Reading mutations in an antibody against a Pseudomonas response regulator

The target comes from a response regulator of an unclassified Pseudomonas, a protein with CheY-like receiver, AAA-type ATPase and DNA-binding domains; this sequence may cover just one domain.

Target sequence: MDQPTNAPSTLPRALVVEDEDIVRELVALVLEDLGVETVITKSADEGLAEFEKDPGAWDLVVTDVMTPGRRNGHDLAWAVAQARPELKIIVLSGYPRNPAKRYPDTATYLVKPWSIPQLQRLVNTAVRRSSGDRSVFPEGAGRFE

The binder is an antibody Fv, numbered sequentially along each chain. Residues labelled heavy or light are the antibody's; the rest are the target's.

Starting design: VH: DVQLQESGPGLVKPSQSLSLTCSVTGYSITSRYRWNWIRQFPGNKLEWMGYIKYGGKTSYNPSLKNRVSITRDTSKNQFFLKLNSVTAEDTARYYCTRSRISSSYWGQGTLVTVSA VL: DIVMTQSQKFMSTSVGDRVSITCKASQNVMDLVAWYQQKPGQSPKLLIYSASQRYTGVPDRFTGSGSGTDFTLTINNMKSEDLADYFCQQMSKYTSTFGAGTKLELK

A model of the two together, with the target as the first chain:
Amino acid sequence: MDQPTNAPSTLPRALVVEDEDIVRELVALVLEDLGVETVITKSADEGLAEFEKDPGAWDLVVTDVMTPGRRNGHDLAWAVAQARPELKIIVLSGYPRNPAKRYPDTATYLVKPWSIPQLQRLVNTAVRRSSGDRSVFPEGAGRFE
Amino acid sequence: DVQLQESGPGLVKPSQSLSLTCSVTGYSITSRYRWNWIRQFPGNKLEWMGYIKYGGKTSYNPSLKNRVSITRDTSKNQFFLKLNSVTAEDTARYYCTRSRISSSYWGQGTLVTVSA
Amino acid sequence: DIVMTQSQKFMSTSVGDRVSITCKASQNVMDLVAWYQQKPGQSPKLLIYSASQRYTGVPDRFTGSGSGTDFTLTINNMKSEDLADYFCQQMSKYTSTFGAGTKLELK
């Protein structure tokens, strides 16, 4: 059997919050390369609104700390952790975590400057696509016999 | 493994259109990769011409934007290059490739000469 | 348009040497740089991706370094089979450009 689309052809799905063009493009490229579908927003306010449309639709959240608007990435991370306590969150930060503050247990902070391999490793861990870390292609029938 | 094979006329007259086919085996062109055309001029300079993505969207080298188009036929697992209004300066070896950040597969390339 | 400049078109070298080939981007491209090797009569082959990551099967004498605008491919203990053209490439979400290439020749 070649299951026609019975197994989900849907890939892991990530919400991305990043207002800086170069960083946004890089995050999107890394996620695309790893077979992760992305929804991209440019502020934590927009990100939260998008998240709340269907909180169960997400496998990963990637957010910058500093974004325009009322909320920042820390606020988003807490809101996501409250609604989805199992959902992994990667926070892109210009500063190390402040030891005097609390952060959601599901949030991993990646301090700028970061590299493509660092982000790839965090994303792979968060989405757990396959044993052995072999890349998983988005098409259910990408390989021909 | 994926294999890419370029085909098409090796000789094209100036002012005509150059049309090439990339036939892909071992992998679907709808899988999540970029499917590119790249050419190599005499003297070995490489020029990326454009891609078509797994979802059908295209992007082109701005220096070629008005002359180049890339299309596909997913039922035949092929994608195509069309380059309009060619001149002798378009003489090159044309490659089709499949790419991601972490991988790049190239066909053998096909030589296209533009000559009267 | 992002220009990738390989300032040395030719480099003379000897077996056993350490060789460094440079590539400069006209603007910040972060780590989105690849290096390719092309031998006569062959298609280019990926050596390095993400500035510093060796592609599968590439010997560890090939190392890539740099980020932002300045990138280097280093070949330690150069071997005769390493005589080839070397190209850097930047890739972005929408475009890609190559350096003009550096040809390694025997001294």
């Amino acid at each position: 059997m070649d299951q026609p689309t019975n197994a989900p052809s849907t890939l892991p799905r990530a919400l991305v919050v990043e207002d800086e063009d170069i960083v946004r493009e890089l995050v999107a490229l890394v996620l695309e390369d790893l077979g992760v579908e992305t929804v991209i927003t440019k502020s934590a306010d927009e990100g939260l609104a998008e998240f709340e449309k269907d909180p169960g639709a997400w496998d990963l959240v990637v957010t910058d700390v500093m974004t325009p608007g009322r909320r920042n990435g820390h606020d988003l991370a807490w809101a996501v952790a409250q609604a989805r306590p199992e959902l992994k969150i990667i926070v892109l930060s210009g500063y190390p975590r402040n030891p005097a503050k609390r952060y959601p247990d599901t949030a991993t902070y990646l301090v700028k400057p970061w590299s493509i391999p660092q982000l790839q490793r965090l994303v792979n861990t968060a989405v757990r696509r396959s044993s052995g870390d072999r890349s998983v292609f988005p098409e259910g029938a990408g390989r021909f016999e | 493994d994926v294999q890419l094979q370029e085909s098409g006329p090796g000789l094209v007259k100036p002012s005509q259109s150059l049309s090439l086919t990339c036939s892909v085996t071992g992998y679907s062109i709808t899988s999540r990769y970029r499917w590119n055309w790249i050419r190599q001029f005499p003297g070995n300079k490489l020029e990326w011409m454009g891609y078509i993505k797994y979802g059908g969207k295209t992007s082109y080298n701005p220096s070629l934007k008005n002359r180049v188009s890339i299309t596909r036929d997913t039922s035949k697992n092929q994608f195509f290059l069309k380059l309009n209004s060619v001149t002798a300066e378009d003489t090159a070896r044309y490659y089709c490739t499949r790419s991601r950040i972490s991988s790049s597969y190239w066909g053998q390339g096909t030589l296209v000469t533009v000559s009267a | 348009d992002i220009v990738m400049t390989q300032s040395q078109k030719f480099m003379s070298t000897s077996v056993g040497d350490r060789v460094s080939i440079t590539c400069k981007a006209s603007q910040n491209v972060m780590d989105l740089v690849a290096w390719y090797q092309q031998k006569p009569g062959q298609s280019p082959k990926l050596l390095i991706y993400s500035a510093s990551q060796r592609y599968t099967g590439v010997p560890d004498r090939f190392t890539g370094s740099g980020s932002g605008t300045d990138f280097t491919l280093t070949i330690n203990n150069m071997k005769s089979e390493d005589l080839a053209d070397y190209f850097c490439q930047q890739m972005s979400k929408y475009t890609s450009t190559f350096g003009a290439g550096t040809k390694l020749e025997l001294k």

The site spans the helical stretches Asp21 to Leu34 and Ile116 to Gln120, plus nearby loops. All structures and outcomes here are computed, not measured, and real binding may differ. Each step mutates the running best, initially the starting design.

Q: A basic question first: what does heavy Tyr33Ile do to predicted affinity?

A: Leaves it about the same, so the running best stands. Neither side chain at this CDR-H1 position makes steady target contact. The pose shifts and some contacts go, including heavy Ser102's hydrogen bond to Asp33, at no evident cost.

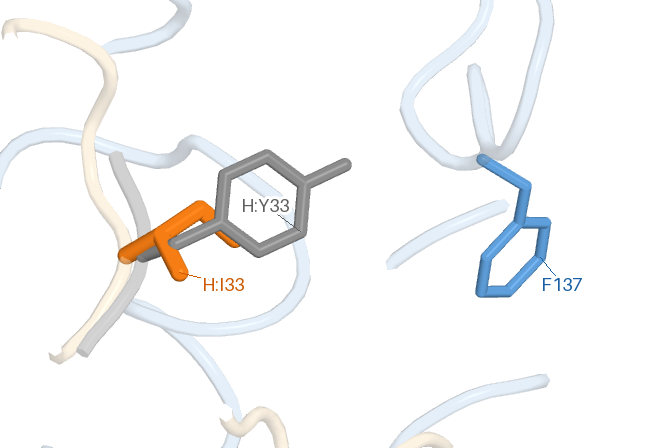
Heavy Tyr33Ile near Phe137, with the old side chain gray, the new one orange and target residues blue. Throughout, dashed lines are the polar contacts of just the one model drawn; a bond that most other predictions lack is treated as absent in the text.

Q: Is the variant with heavy Tyr33Asn and heavy Tyr54Lys predicted to bind less well than the running best?

A: No; better binding is predicted, and both are carried forward. Heavy Asn33 still has no steady contact. In CDR-H2, heavy Tyr54 rested against Glu32, whereas the lysine only grazes Leu11. Heavy Arg32 gains a hydrogen bond to Asp33's backbone and packing against Leu34, and heavy Ile101 reaches Ile116, though heavy Ser102 loses its Asp33 bond. The benefit may be indirect, and neither mutation can claim it alone.

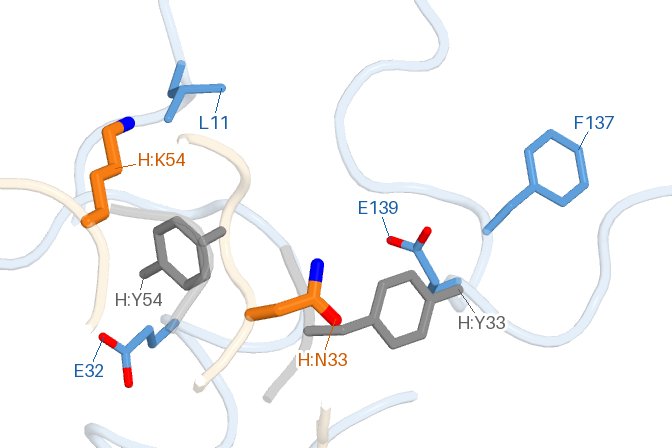
Heavy Tyr33Asn and Tyr54Lys with Leu11, Glu32, Phe137 and Glu139.

Q: Would light Ser92Gly strengthen the antibody's modelled grip?

A: No, predicted binding stays roughly where it was, and the serine remains. It has no steady contact from its place in CDR-L3; glycine, in a shifted pose, merely brushes Glu25 and Leu29.

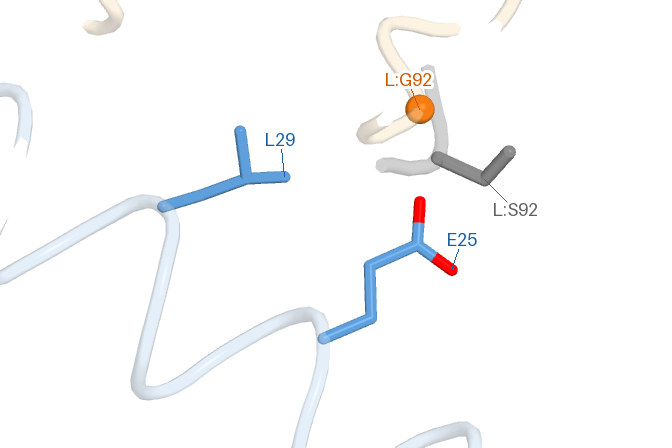
Light Ser92Gly with Glu25 and Leu29.

Q: How would you classify the predicted effect of light Asp31Tyr: affinity-enhancing, affinity-reducing or neutral?

A: Strongly affinity-reducing, by prediction, so it is dropped. This CDR-L1 aspartate lies against Ile116 and hydrogen-bonds to its backbone. The variant has no reliable pose to inspect, but a bulky ring plausibly cannot reproduce that short polar link.

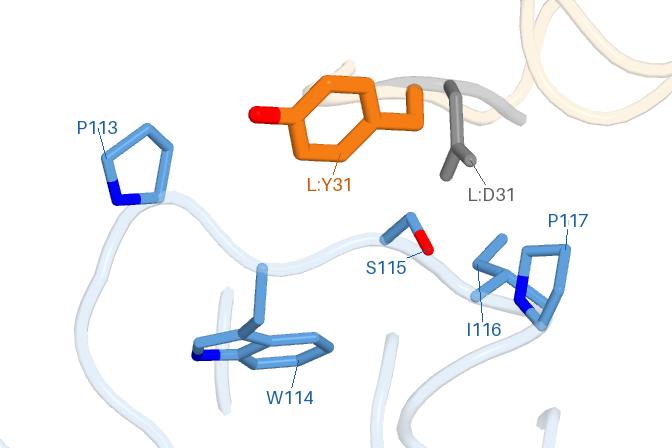
Light Asp31Tyr beside the stretch from Pro113 to Pro117.

Q: Is light Met30Ile with light Asp31Thr harmful or helpful?

A: Harmful, the prediction suggests, and neither is kept. In CDR-L1, light Met30 covers Ile22, Val23, Leu26 and Trp114; the shorter, branched isoleucine misses Trp114. Threonine loses the hydrogen bond to Ile116 and hardly reaches it. The pose moves, and light Lys93 gains a backbone hydrogen bond to Glu25. Either mutation could be responsible, though both replacements of light Asp31 fit the idea that its bond matters.

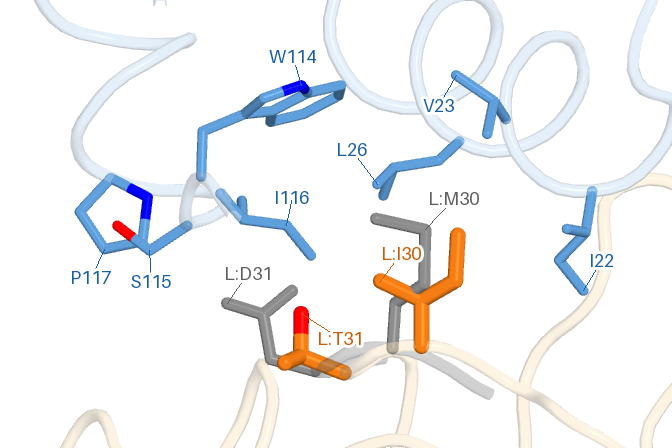
Light Met30Ile and Asp31Thr with Ile22, Val23, Leu26, Trp114 and Ile116.

Q: Is computed binding diminished in the heavy Arg34His variant?

A: Yes, greatly diminished in the prediction, so arginine stays. From CDR-H1 it forms a salt bridge with Glu32. Histidine is shorter and mostly uncharged at neutral pH, so it probably cannot substitute, although no trustworthy pose emerges to show this.

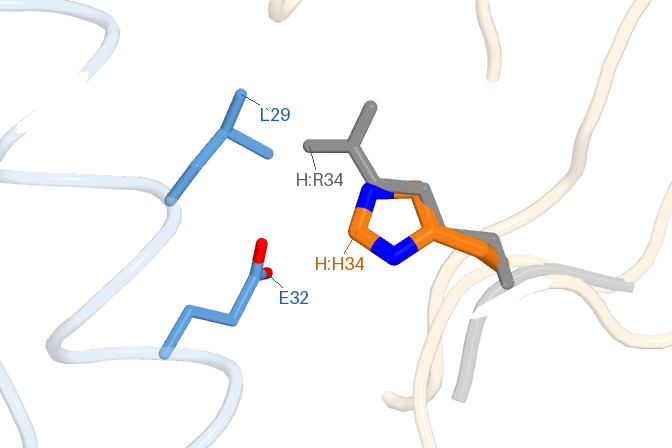
Heavy Arg34His, laid onto the earlier design's pose, with Leu29 and Glu32.

Q: What does heavy Ile101Leu do to predicted affinity?

A: Raises it, as modelled, giving a new running best. Both CDR-H3 side chains sit against Leu29, Val30 and Asp33, but leucine gives up the Ile116 contact and a backbone hydrogen bond to Asp33. The pose shifts: heavy Arg34 adds a salt bridge to Glu25 and packing against Leu29, and heavy Lys54 pairs with Glu37. Heavy Arg32 loses its Asp33 bond and Leu34 contact, and light Asn28 leaves Ile22. Moving the side chain's branch outward may let the antibody settle into better charge pairing.

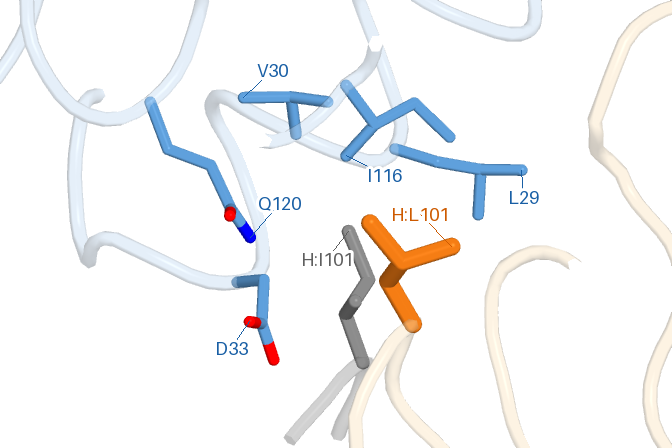
Heavy Ile101Leu with Leu29, Val30, Asp33, Ile116 and Gln120.

Q: Is weaker binding expected from heavy Tyr27Ile with heavy Ser102Arg?

A: Yes, weaker binding is predicted, and both are discarded. In CDR-H1, heavy Tyr27 hydrogen-bonds to Glu139's backbone and touches Gly142; isoleucine holds neither. In CDR-H3, heavy Ser102 by now makes two hydrogen bonds to Asp33, which arginine trades for packing and a salt bridge. In the shifted pose heavy Leu101 reaches Ile116 and light Met30 reaches Trp114, while light Tyr94 leaves Glu25. The blame cannot be divided, but a new salt bridge evidently guarantees nothing.

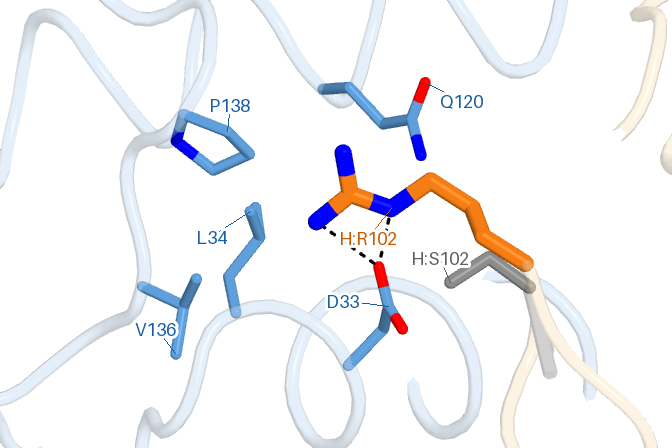
Heavy Ser102Arg with Asp33, Leu34, Gln120, Val136 and Pro138.

Q: Would heavy Arg34Lys be expected to strengthen the grip?

A: No, it is predicted to weaken it, and is set aside. Arginine now bridges both Glu25 and Glu32 while lying against Leu29; lysine only skims Leu29. Charge alone seems insufficient: arginine's reach and broad guanidinium group probably supply what both lysine and histidine lack.

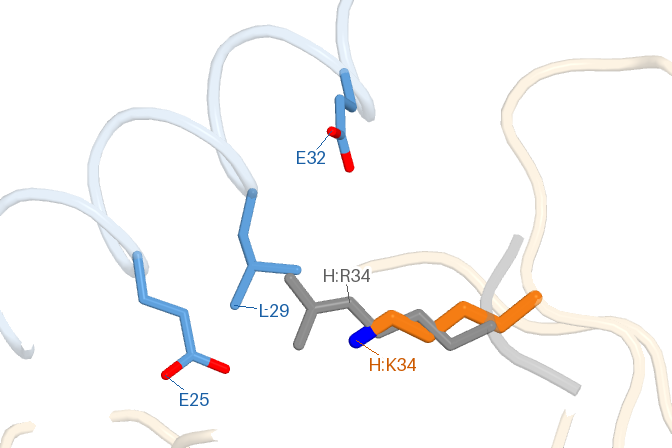
Heavy Arg34Lys with Glu25, Leu29 and Glu32.

Q: As modelled, is heavy Ser28Phe best classed as affinity-enhancing, affinity-reducing or neutral?

A: Neutral in the prediction, so it is not adopted. This CDR-H1 position keeps its backbone-to-backbone hydrogen bond with Gly142 and its Phe144 contact. The ring adds packing against Gly142 and Arg143, and light Met91 meets Leu29. Extra contact with the target's possibly flexible tail seems to buy little.

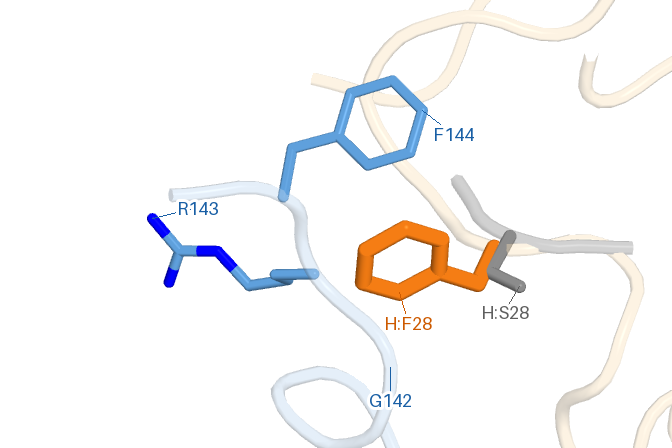
Heavy Ser28Phe with Gly142, Arg143 and Phe144.

Q: Is light Ser50Ile with light Ser92Lys harmful or helpful?

A: Very harmful, it appears from the prediction; both are rejected. In CDR-L2, isoleucine touches Ile116 as serine did. Light Ser92 now rests against Ile22, but lysine finds no steady partner. The pose shifts, pulling heavy Arg34 from Glu25 and Leu29, and light Met30 from Val23. New contacts from heavy Leu101 to Asp33, light Leu32 to Ile116 and light Lys45 to Phe144 do not compensate. Either larger side chain might be displacing the antibody.

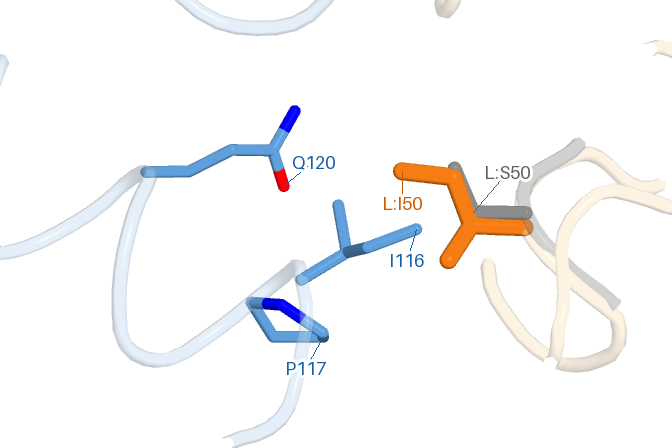
Light Ser50Ile, with the old binder laid onto the new pose, near Ile116, Pro117 and Gln120.

Q: With heavy Leu101 in place, is modelled binding diminished by heavy Arg34His?

A: Yes, predicted binding again falls sharply, and the running best is unchanged. No dependable pose appears. Histidine presumably cannot replace the arginine's two salt bridges, to Glu25 and Glu32, or its packing against Leu29.

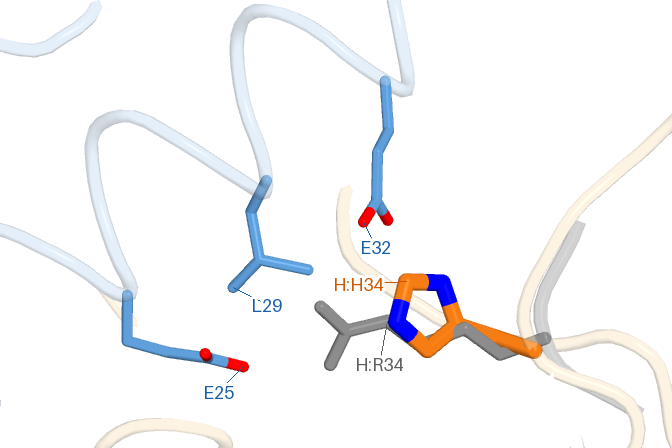
Heavy Arg34His, laid onto the earlier design's pose, with Glu25, Leu29 and Glu32.

Q: What does light Leu32Val do to computed affinity?

A: Reduces it, by prediction, so leucine stays. From CDR-L1 it nestles against Leu26 and Leu29, whereas valine only grazes these and Ile116. Light Met30 also loses Val23, though heavy Leu101 gains Ile116. One carbon shorter, valine probably underfills this hydrophobic patch.

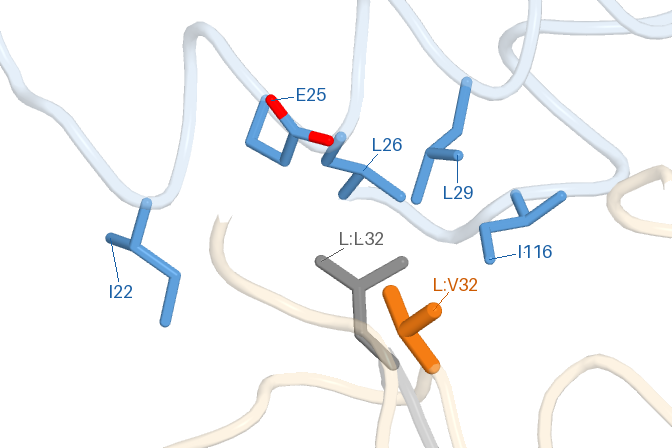
Light Leu32Val with Ile22, Glu25, Leu26, Leu29 and Ile116.

Q: Made in the current running best, does light Ser92Gly give a variant expected to bind less well?

A: No; better binding is predicted, and glycine is carried forward. Serine's packing against Ile22 gives way to faint contact with Ile22 and Glu25, while light Met91 gains Leu29 and heavy Lys54 gains Asp2. Removing the side chain may let CDR-L3 settle closer. The same mutation was neutral earlier, when serine had no steady contact, so its value seems to depend on the pose.

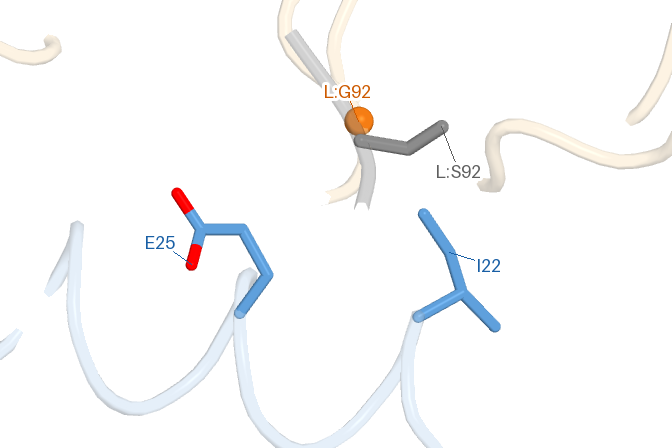
Light Ser92Gly with Ile22 and Glu25.

Q: Would heavy Arg100Asn strengthen the predicted grip?

A: No, the modelled grip is far weaker, and arginine is retained. This CDR-H3 residue lies against Asp33, hydrogen-bonds to its backbone and forms salt bridges with Asp33 and Glu139. Short, neutral asparagine scarcely reaches Asp33. Heavy Arg98's bridge to Glu139, heavy Ser102's backbone bond to Asp33 and heavy Lys54's Asp2 contact also go, despite a bridge gained between heavy Lys53 and Glu32. The arginine likely anchors a wider network.

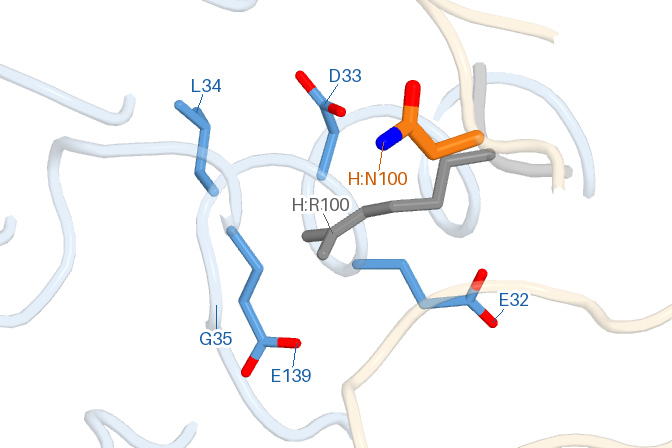
Heavy Arg100Asn with Glu32, Asp33, Leu34, Gly35 and Glu139.

The best design overall carries heavy Tyr33Asn, Tyr54Lys and Ile101Leu, and light Ser92Gly. It is predicted to bind far better than the start, with a moderately confident interface.

Final design: VH: DVQLQESGPGLVKPSQSLSLTCSVTGYSITSRNRWNWIRQFPGNKLEWMGYIKKGGKTSYNPSLKNRVSITRDTSKNQFFLKLNSVTAEDTARYYCTRSRLSSSYWGQGTLVTVSA VL: DIVMTQSQKFMSTSVGDRVSITCKASQNVMDLVAWYQQKPGQSPKLLIYSASQRYTGVPDRFTGSGSGTDFTLTINNMKSEDLADYFCQQMGKYTSTFGAGTKLELK

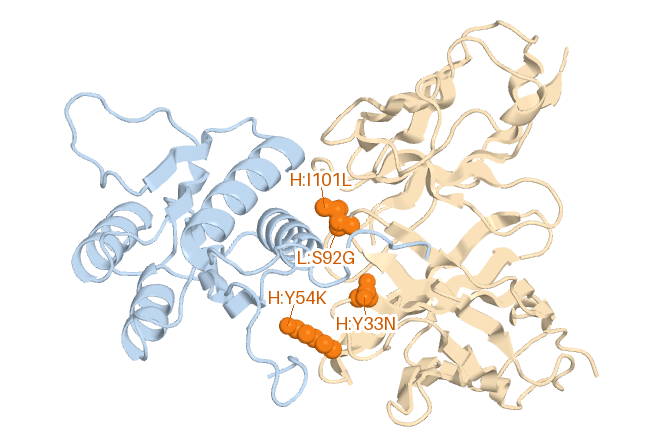
The final complex, with the target pale blue, the binder pale orange and side chains that differ from the start as orange spheres.

What does this target want? The predictions favor arginines facing its acidic residues: heavy Arg34 for Glu25 and Glu32, and heavy Arg100, alongside heavy Arg98, for the region of Asp33 and Glu139. They favor leucines at heavy 101 and light 32 over the hydrophobic helix face of Leu26, Leu29 and Val30, and glycine at light 92 in the final pose. Light Asp31 appears to suit the backbone of Ile116. Light Met30, light Ser50, heavy Tyr27 and heavy Ser102 seem worth keeping, though each was changed only in a pair.

The predictions argue against replacing heavy Arg34 or Arg100, even with lysine at heavy 34, against shortening light Leu32, against a bulky ring at light 31, and against enlarging light 50 and 92 together. Extra packing on the target's tail brings no predicted gain.